Editing an antibody Fv against a bacterial cupin

The target is a bacterial cupin: MDATSTIFEDNDRVRVTEWRFEPGEETGWHRHELDYTVVPISTGTLTIVDRSGTETLNHMSDGIPYFRYAGAEHNVINRSDSELAFIEIEII

The starting Fv, numbered sequentially along each of VH and VL: VH: QVQLVQSGAEVKKPGSSVKVSCKASGGSFNNNIIIWVRQAPGQGLEWMGRIIYTTLSANYAQKFQGRVTITADKSTTTAYMELSSLRSEDTAVYYCARAYTKHHFLFAADWGQGTLVTVSS VL: DIQMTQSPSTLSASVGDRVTITCRASQSIDGFLAWYQQKPGKAPKLLIYKTDTLDSGVPSRFSGSGSGTEFTLTISSLQPDDFATYYCQQSLRYLWTFGQGTKLEIK

This is the structural model for those sequences.
């Protein structure tokens, strides 16, 4: 079950995508090729599964952004019972 | 699977305009970019422009800037490409495609069947 | 704009051959490359995205590799259904560009 992505911007400086996860939905395996900022638009915890199968928890707080350098490779899963969402701003 | 159904072939005179439609069937353009690509007889693929369906913001290749207008109507799930001031070299098959993100990559996965536009005097 | 240059322009090969098509970008596109297959009278079909990820239902004889400015599409054992024109395309920049195409013909 794939999370829903919505594209809001794609230009020579940024790519802006909303990711929305119903319970049980996931991004699928991916590698971030670009630096990015995440702006949560809900509060809750996503499960991050890395290459080794190790699971970690990423707690998002609505409106509290964070930045990541390119290179992360993982799957992101909503194992909670609530819809979760964030805006992802990739730096071109 | 989403099907993109384009309007039928057209024969046009130089100097006129053409408007090609692209309707989503069995799904929606929601959350996507709609791109337009043309292919002249015996030639390669030429990207014309795109529209971001959520914001209706469009951008065009420089070659077509000023002659092309790409729009979408959310109520009918239809995108349009209008090319004005037609010339004989605009004779081509015009494709729409739905681009979406998977694994954080944007690519064109679903293509319309193509619309032949012939420009002759 | 990022120019995409394919080689060869035309490739003749026999069923069972291993074939390789190359694509060069005028500047680094990291891994933002896709490959499409097109048969006469048909719309293009996505084969590979993000350099090396096969689209669903694409046979495993297709593979992609490369990084930066140099990319390849390989067919390990050519089948009759594989005679077509192949295009690379960059999606790092929002103004997408395609390679000029490589026509793969039966020998």
């Amino acid at each position: 079950m794939d999370a829903t992505s919505t594209i809001f911007e794609d230009n020579d400086r940024v790519r802006v995508t909303e990711w929305r996860f119903e319970p049980g939905e996931e991004t699928g395996w991916h590698r971030h090729e670009l630096d990015y900022t995440v702006v949560p638009i809900s509060t809750g915890t996503l499960t991050i599964v890395d290459r080794s199968g190790t699971e970690t928890l990423n707690h998002m707080s609505d409106g509290i952004p964070y930045f990541r350098y390119a290179g992360a490779e993982h799957n992101v899963i909503n194992r909670s019972d609530s819809e979760l969402a964030f805006i992802e701003i990739e730096i071109i | 699977q989403v099907q993109l159904v384009q309007s039928g072939a057209e024969v046009k005179k130089p100097g006129s305009s053409v408007k090609v439609s692209c309707k989503a069937s069995g799904g929606s353009f929601n959350n996507n970019i709609i791109i337009w690509v043309r292919q002249a007889p015996g030639q390669g693929l030429e990207w014309m422009g795109r529209i971001i369906y959520t914001t209706l913001s469009a951008n065009y290749a420089q070659k077509f800037q000023g002659r092309v207008t790409i729009t979408a109507d959310k109520s009918t799930t239809t995108a349009y490409m209008e090319l004005s001031s037609l010339r004989s070299e605009d004779t081509a098959v015009y494709y729409c495609a739905r681009a979406y993100t998977k694994h954080h990559f944007l690519f064109a996965a679903d293509w319309g069947q193509g619309t032949l536009v012939t420009v002759s005097s | 704009d990022i120019q995409m240059t394919q080689s060869p322009s035309t490739l003749s090969a026999s069923v069972g051959d291993r074939v390789t098509i190359t694509c060069r970008a005028s500047q680094s596109i990291d891994g933002f490359l896709a490959w499409y297959q097109q048969k006469p009278g048909k719309a293009p079909k996505l084969l590979i995205y993000k350099t090396d990820t096969l689209d669903s239902g694409v046979p495993s004889r297709f593979s992609g590799s490369g990084s930066g400015t140099e990319f390849t599409l390989t067919i390990s054992s050519l089948q009759p259904d594989d005679f077509a024109t192949y295009y690379c395309q960059q999606s790092l920049r929002y103004l997408w560009t395609f390679g000029q195409g490589t026509k793969l013909e039966i020998k």

All structures and binding outcomes described here are computed predictions, not measurements.

1. The edit VH His104Gln changes a CDR-H3 residue that lies against target Trp19, His30 and His32 and hydrogen-bonds to Glu88. Predicted affinity stands level with that of the parent sequence, the best design so far, so the edit is not kept. Glutamine makes the same contacts, suggesting that its amide can stand in for the imidazole.

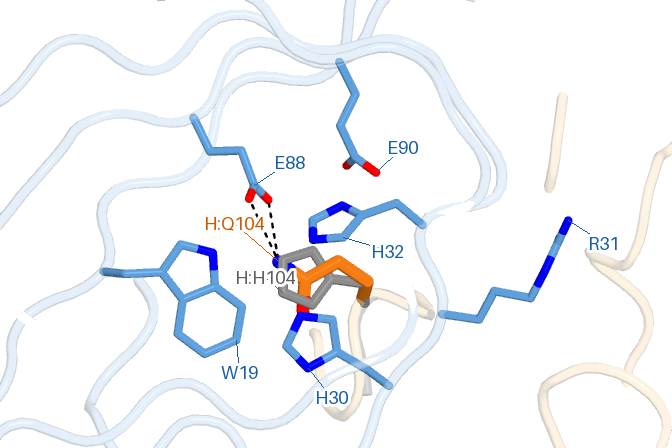
VH His104Gln with target Trp19, His30, His32 and Glu88, showing the old side chain in gray, the new one in orange and target residues in blue. Throughout, dashed lines are the polar contacts of just the one model drawn; the discussion ignores those that don't recur across predictions.

2. VH Ile52Phe enlarges a CDR-H2 side chain that rests on target Phe8 and Glu9. The predicted verdict is an impaired binder, and isoleucine stays. Phenylalanine keeps both neighbors and also reaches target Ile7 and Asp10. The wider contact does not explain the loss, although a rigid ring may fit this strand less comfortably.

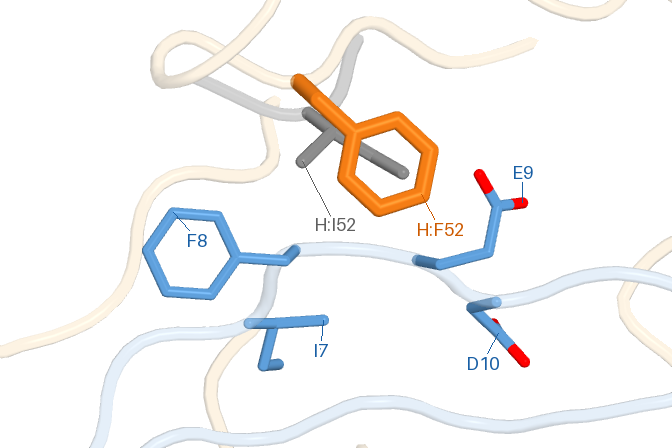
VH Ile52Phe with target Ile7, Phe8, Glu9 and Asp10.

3. VL Gly31Thr adds a side chain at a CDR-L1 position with no stable target contact. Binding is predicted to be unchanged, and the parent sequence is retained. Threonine only grazes target Glu33, apparently too lightly to matter in this setting.

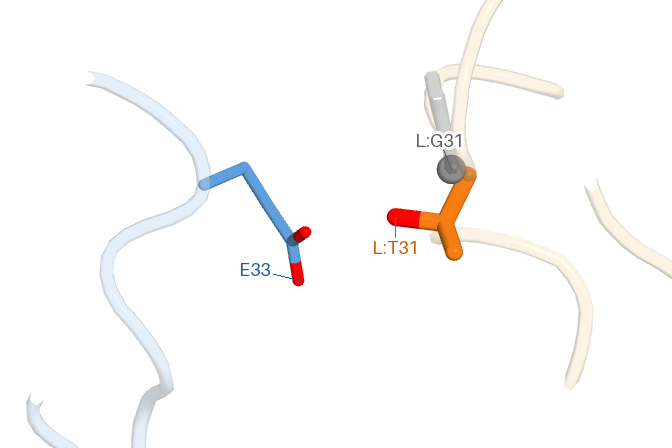
VL Gly31Thr with target Glu33.

4. VH His104Thr puts a short, branched residue in place of the histidine that meets target Trp19, His30, His32 and Glu88. The model says this weakens the interface, and the edit is dropped. Threonine lies against target Leu34 and Glu90 instead, with its backbone bonded to Arg15. Unlike glutamine, it is probably too short to supply the hydrogen bond to target Glu88.

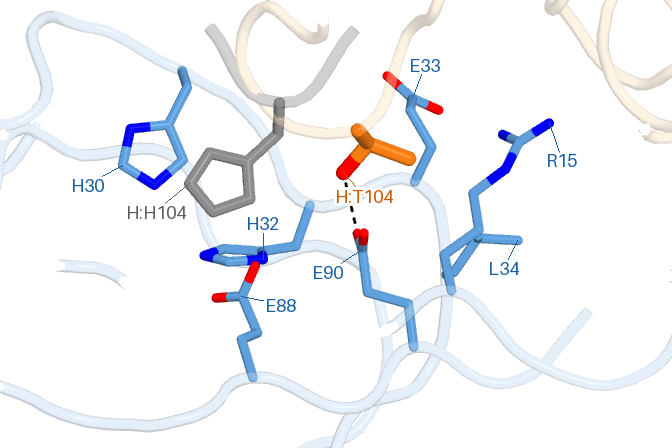
VH His104Thr with target Arg15, His30, His32, Leu34, Glu88 and Glu90.

5. This variant pairs VL Phe32Ile in CDR-L1 with VL Tyr94Pro in CDR-L3. The phenylalanine covers target Glu33 and Leu34, and the tyrosine spans Asp10, Asn11 and Asp12. The computed effect is unfavorable for binding, and neither edit is kept. Isoleucine retains both partners, but proline misses target Asp12, and the salt bridge from VH Arg50 to target Asp10 disappears. These losses may be responsible, though the edits cannot be judged separately.

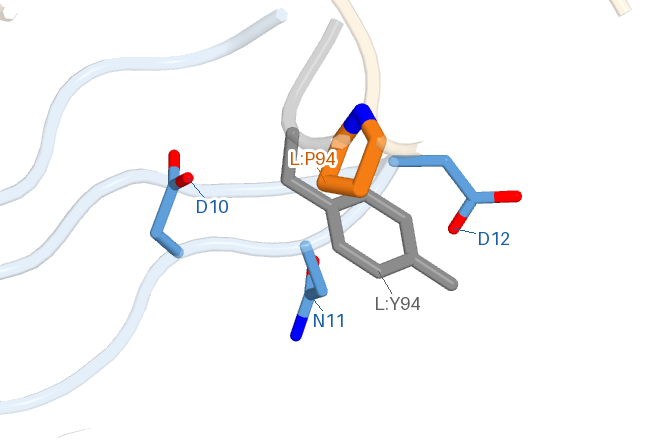
VL Tyr94Pro with target Asp10, Asn11 and Asp12.

6. VH Ile52Val trims one carbon from the side chain lying on target Phe8 and Glu9. Predicted affinity falls below that of the parent sequence, which is retained. Valine only brushes target Ile7 and Phe8. Since the larger phenylalanine also fares worse, the site seems to suit the particular size and shape of isoleucine.

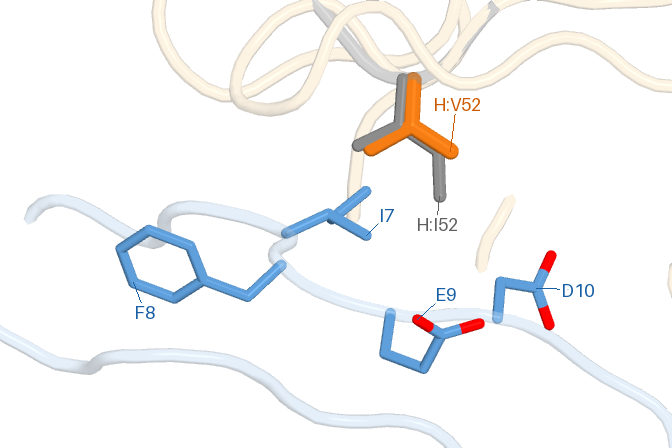
VH Ile52Val with target Ile7, Phe8, Glu9 and Asp10.

7. VH Thr101Val and VH His104Gln in CDR-H3 accompany VL Asp30Ile in CDR-L1. The threonine touches target Trp19, the histidine meets Trp19, His30, His32 and Glu88, and the aspartate has no lasting contact. The predicted verdict is an improved binder, and all three edits enter the parent sequence. VH Val101 contacts target Ile7 and Trp19, and its backbone bonds to Ser5. VH Gln104 keeps the old partners except Trp19, VL Ile30 settles against target Glu33, and VH Asn31 gains a backbone-to-backbone hydrogen bond with target Ile7. Because the glutamine edit alone is neutral, the added nonpolar packing is a plausible source of the gain, but no single edit can be credited.

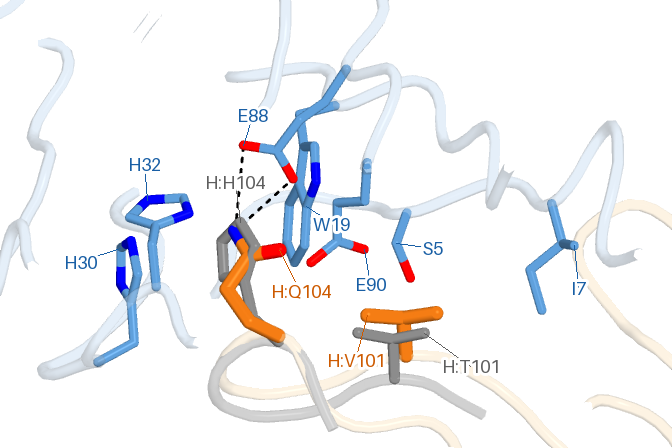
VH His104Gln and VH Thr101Val with target Ser5, Ile7, Trp19, His30, His32 and Glu88.

8. VL Phe32Asn exchanges the ring over target Glu33 and Leu34 for a small amide. Binding is predicted to weaken relative to the parent sequence, so phenylalanine stays. Asparagine loses both contacts and merely skims target Arg15. This loop of the target probably needs a larger nonpolar surface to lie against.

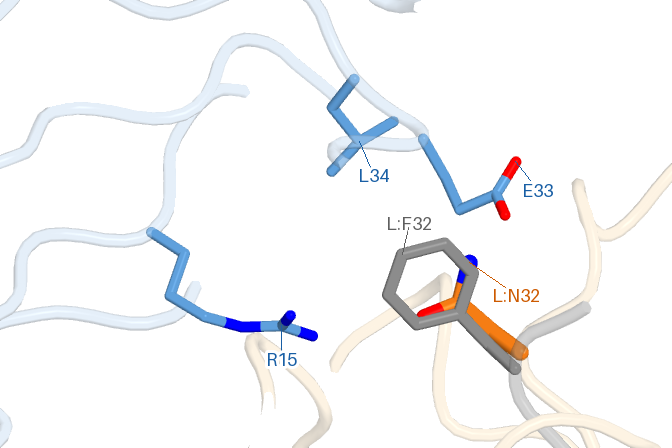
VL Phe32Asn with target Arg15, Glu33 and Leu34.

9. VL Gly31Thr returns, now next to VL Ile30, replacing a glycine that still has no stable target contact. The model says the edit strengthens the interface, and it is carried forward. Threonine again only grazes target Glu33, so the contacts do not explain the difference from variant 3. Its value may depend on the edits adopted since then.

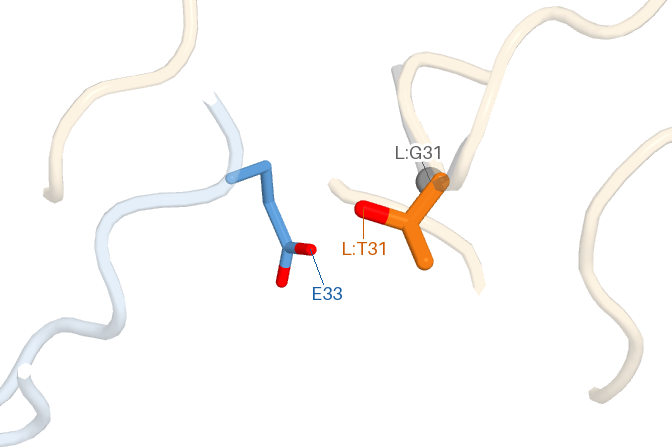
VL Gly31Thr with target Glu33.

10. VH Tyr100Arg in CDR-H3 joins VL Ser91Lys and VL Leu92Phe in CDR-L3. The tyrosine brushes target Ile7, the serine backbone bonds to Arg15, and the leucine lightly touches Arg15, Leu34 and Ile92. The computed effect is strongly unfavorable, and the variant is discarded. VH Arg100 finds no stable partner, while VL Phe92 rests on target Ile92. VL Lys91 forms a salt bridge with target Asp10 but sits near the positive Arg15, and VH Arg50 loses its own bridge to Asp10. Charge repulsion and competition for the aspartate may both contribute.

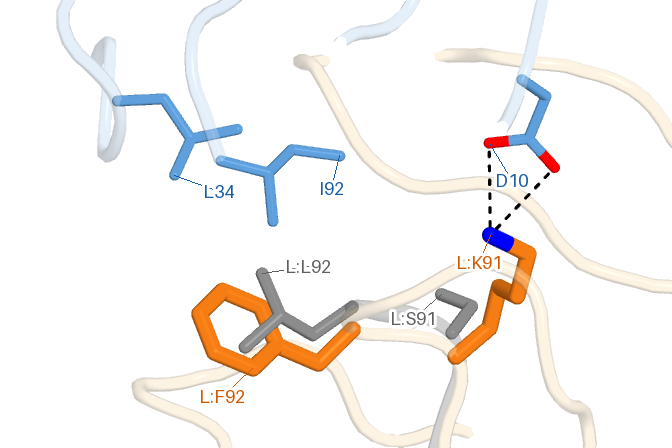
VL Leu92Phe and VL Ser91Lys with target Asp10, Leu34 and Ile92.

11. VH Ile52Ser is combined with VL Leu92Pro. In this parent sequence the isoleucine lies along target Ile7, Phe8 and Glu9, and the leucine skims Arg15, Leu34 and Ile92. Predicted affinity stands far below that of the parent sequence, and both edits are dropped. The Fv cannot be placed reliably on the target, so new contacts are unknown. Serine removes nonpolar bulk and proline may distort CDR-L3, either of which could matter.

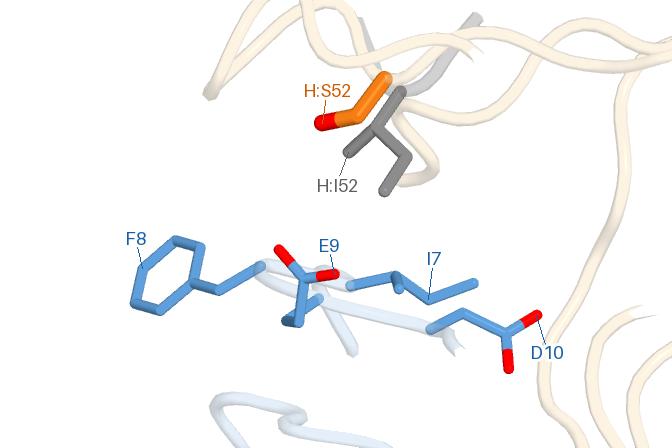
VH Ile52Ser with target Ile7, Phe8, Glu9 and Asp10.

12. VH Tyr100Leu replaces the ring that brushes target Ile7. The predicted verdict is an equivalent binder, and tyrosine remains. Leucine makes the same glancing contact, which suggests that the ring and its hydroxyl offer little here that leucine cannot.

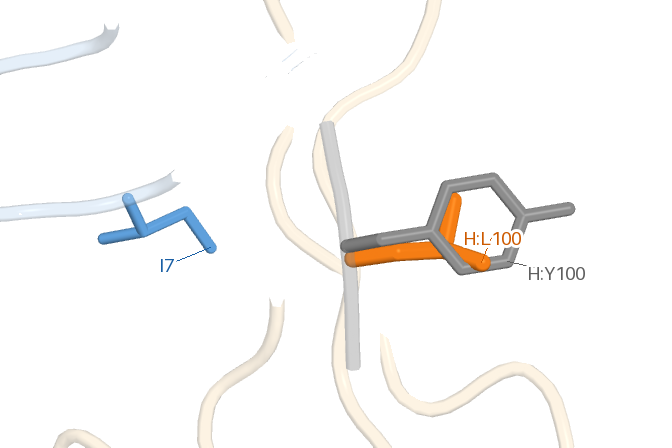
VH Tyr100Leu with target Ile7.

13. VH Asn32Gly in CDR-H1 and VH Phe105His in CDR-H3 alter residues with no persistent target contact. Binding is predicted to improve, and both edits join the parent sequence. Glycine lightly touches target Ile7, as histidine does Glu33. VL Thr31 gains a hydrogen bond to target Glu33, and VH Asn31 trades its bond to target Thr6 for one to the Ser5 backbone. Meanwhile, VH Val101 leaves target Trp19, and VL Lys50 loses a bond to the target Arg31 backbone. The benefit may be indirect, arising as the loops resettle, and cannot be assigned to either edit.

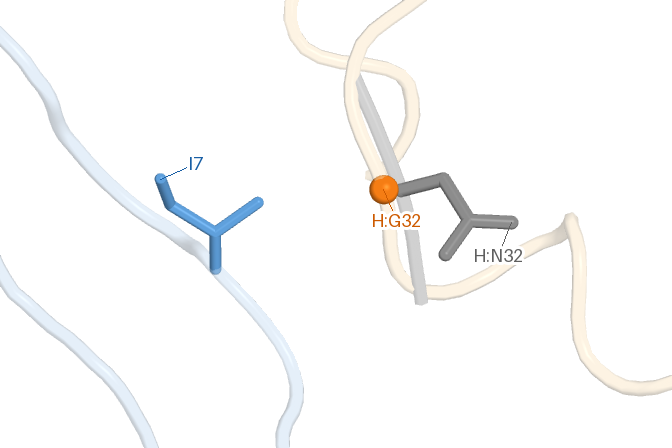
VH Asn32Gly with target Ile7.

14. This variant carries VH His103Glu, VL Phe32Tyr and VL Tyr94Ser. The CDR-H3 histidine skims target Thr27 through His30, the phenylalanine covers Glu33 and Leu34, and the tyrosine spans Asp10 through Asp12. The model says the combination weakens the interface, and it is not kept. VH Glu103 grazes target Trp29 and His30, and VL Tyr32 preserves the old packing. VL Ser94 touches target Asp10 and Asn11 and hydrogen-bonds to Asp12. The salt bridge from VH Arg50 to target Asp10 is lost, a possible cause of the decline.

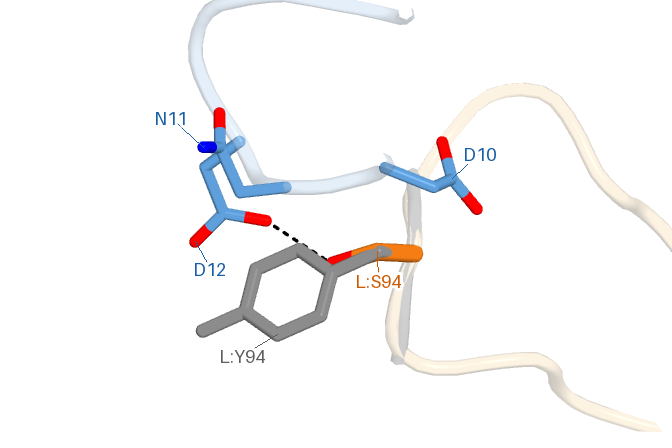
VL Tyr94Ser with target Asp10, Asn11 and Asp12.

15. VH Leu106Ile moves the branch point of a CDR-H3 side chain that contacts target Ile7 and Arg15. The computed effect is neutral for binding, and leucine stays. Isoleucine holds target Ile7 but releases Arg15, so the latter contact seems to contribute little.

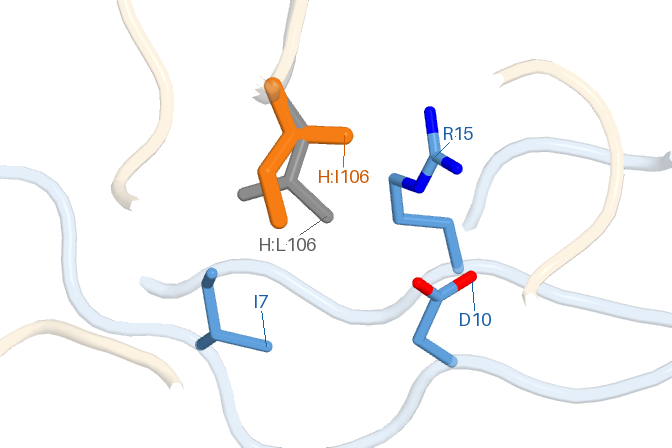
VH Leu106Ile with target Ile7, Asp10 and Arg15.

16. VH Thr54Ala accompanies VL Tyr94Ser. The CDR-H2 threonine hydrogen-bonds to the target Ile7 backbone and rests on Phe8, while the tyrosine spans Asp10 through Asp12. Predicted affinity stands below that of the parent sequence, and neither edit is kept. Alanine still touches target Phe8 but has no hydroxyl to bond with, and serine behaves as in variant 14. VH Asn31 also loses its backbone bond to target Ile7, and VH Arg50 its bridge to target Asp10. A looser hold on this strand is the likely reason, with each edit's share unknown.

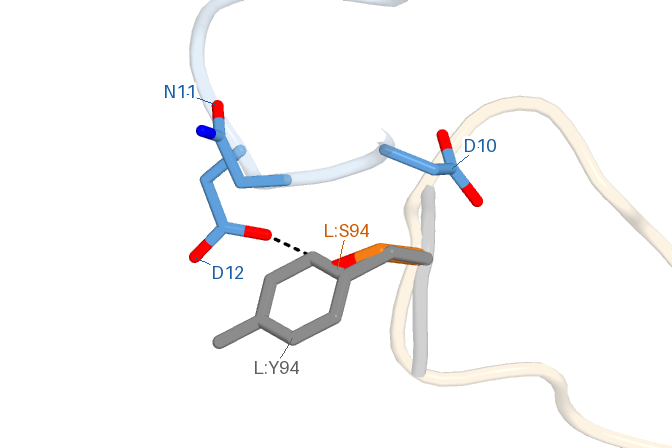
VL Tyr94Ser with target Asp10, Asn11 and Asp12.

17. VH Phe107Ile, at a CDR-H3 position without stable target contact, is paired with VL Tyr94Ser, which removes the ring along target Asp10 through Asp12. The predicted verdict is an impaired binder, and the parent sequence stands. Isoleucine likewise finds no partner, and serine again bonds to target Asp12. The VH Arg50 salt bridge is lost, as are the links from VH Val101 to target Ser5 and from VH Leu106 to target Arg15. Every variant replacing VL Tyr94 loses that bridge, suggesting that the ring supports it, although none changes the tyrosine alone.

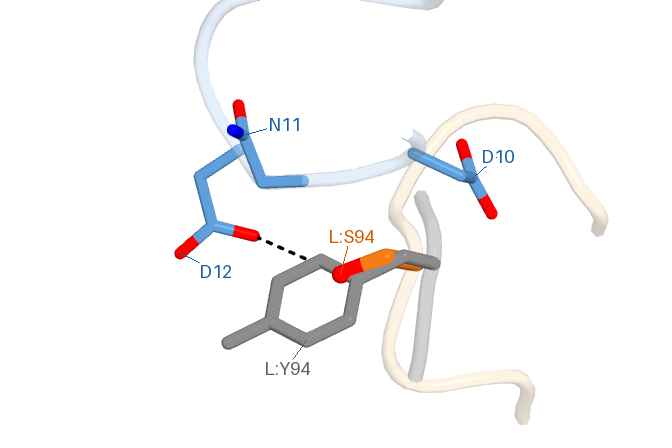
VL Tyr94Ser with target Asp10, Asn11 and Asp12.

18. VL Ile30Arg, VL Ser91Phe and VL Leu92Trp all introduce larger side chains. The isoleucine rests on target Glu33, the serine backbone bonds to Arg15, and the leucine skims Arg15, Leu34 and Ile92. Binding is predicted to weaken greatly, and the variant is discarded. Arginine bonds to the target Glu33 backbone, phenylalanine keeps the bond to Arg15, and tryptophan lies on Leu34. However, VL Phe32 loses target Leu34, and VL Tyr94 loses target Asp10 and Asp12. The added bulk probably displaces these established aromatic contacts.

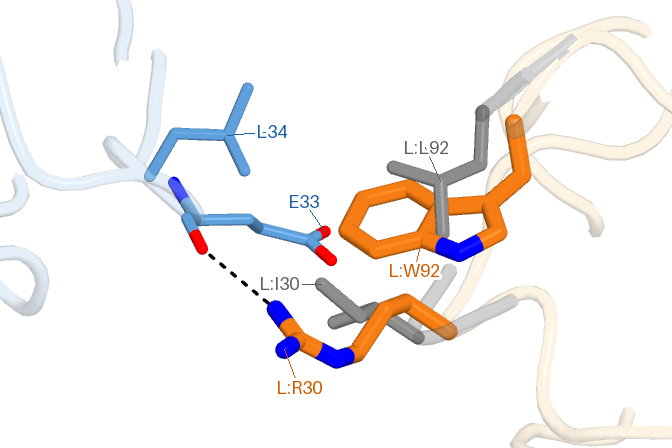
VL Leu92Trp and VL Ile30Arg with target Glu33 and Leu34.

The best design overall is variant 13, which has a confidently modelled interface and is predicted to bind far better than the starting Fv. It carries Asn32Gly, Thr101Val, His104Gln and Phe105His in VH, and Asp30Ile and Gly31Thr in VL.

Its sequence is: VH: QVQLVQSGAEVKKPGSSVKVSCKASGGSFNNGIIIWVRQAPGQGLEWMGRIIYTTLSANYAQKFQGRVTITADKSTTTAYMELSSLRSEDTAVYYCARAYVKHQHLFAADWGQGTLVTVSS VL: DIQMTQSPSTLSASVGDRVTITCRASQSIITFLAWYQQKPGKAPKLLIYKTDTLDSGVPSRFSGSGSGTEFTLTISSLQPDDFATYYCQQSLRYLWTFGQGTKLEIK

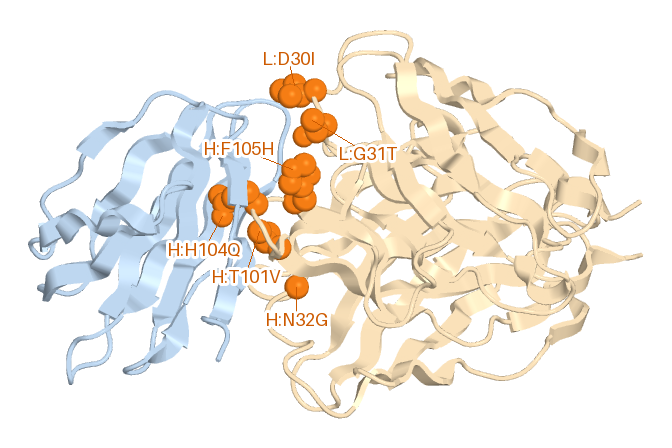
The final complex, with the target in pale blue, the Fv in pale orange and side chains that differ from the start as orange spheres.

Against this target, the predictions favor a binder that follows the strand from Ser5 to Asp10 with hydrogen bonds and closely fitted nonpolar side chains. VH Asn31 and Thr54 bond to its backbone, VH Ile33 and Leu106 cover target Ile7, and VH Ile52 rests on target Phe8 and Glu9. Isoleucine is preferred at VH 52, whereas either leucine or isoleucine serves at VH 106. Target Asp10 is best met by the positive VH Arg50, with the ring of VL Tyr94 alongside.

Elsewhere, the predictions favor a polar residue at VH 104 long enough to reach target Glu88, either glutamine or histidine. Valine at VH 101 lies on target Thr17 and bonds through its backbone to Ser5. The target's Glu33 and Leu34 loop suits nonpolar side chains at VL 30 and 32, with threonine between them. The backbone of VL Ser91 holds target Arg15, and VL Arg93 rests on target Ile92.

The predictions disfavor resizing VH Ile52, shortening VH 104 and placing a small polar residue at VL 32. On the weaker evidence of combined edits, they also disfavor replacing VL Tyr94, removing the VH Thr54 hydroxyl, adding positive charge beside target Arg15 and crowding VL 91 and 92.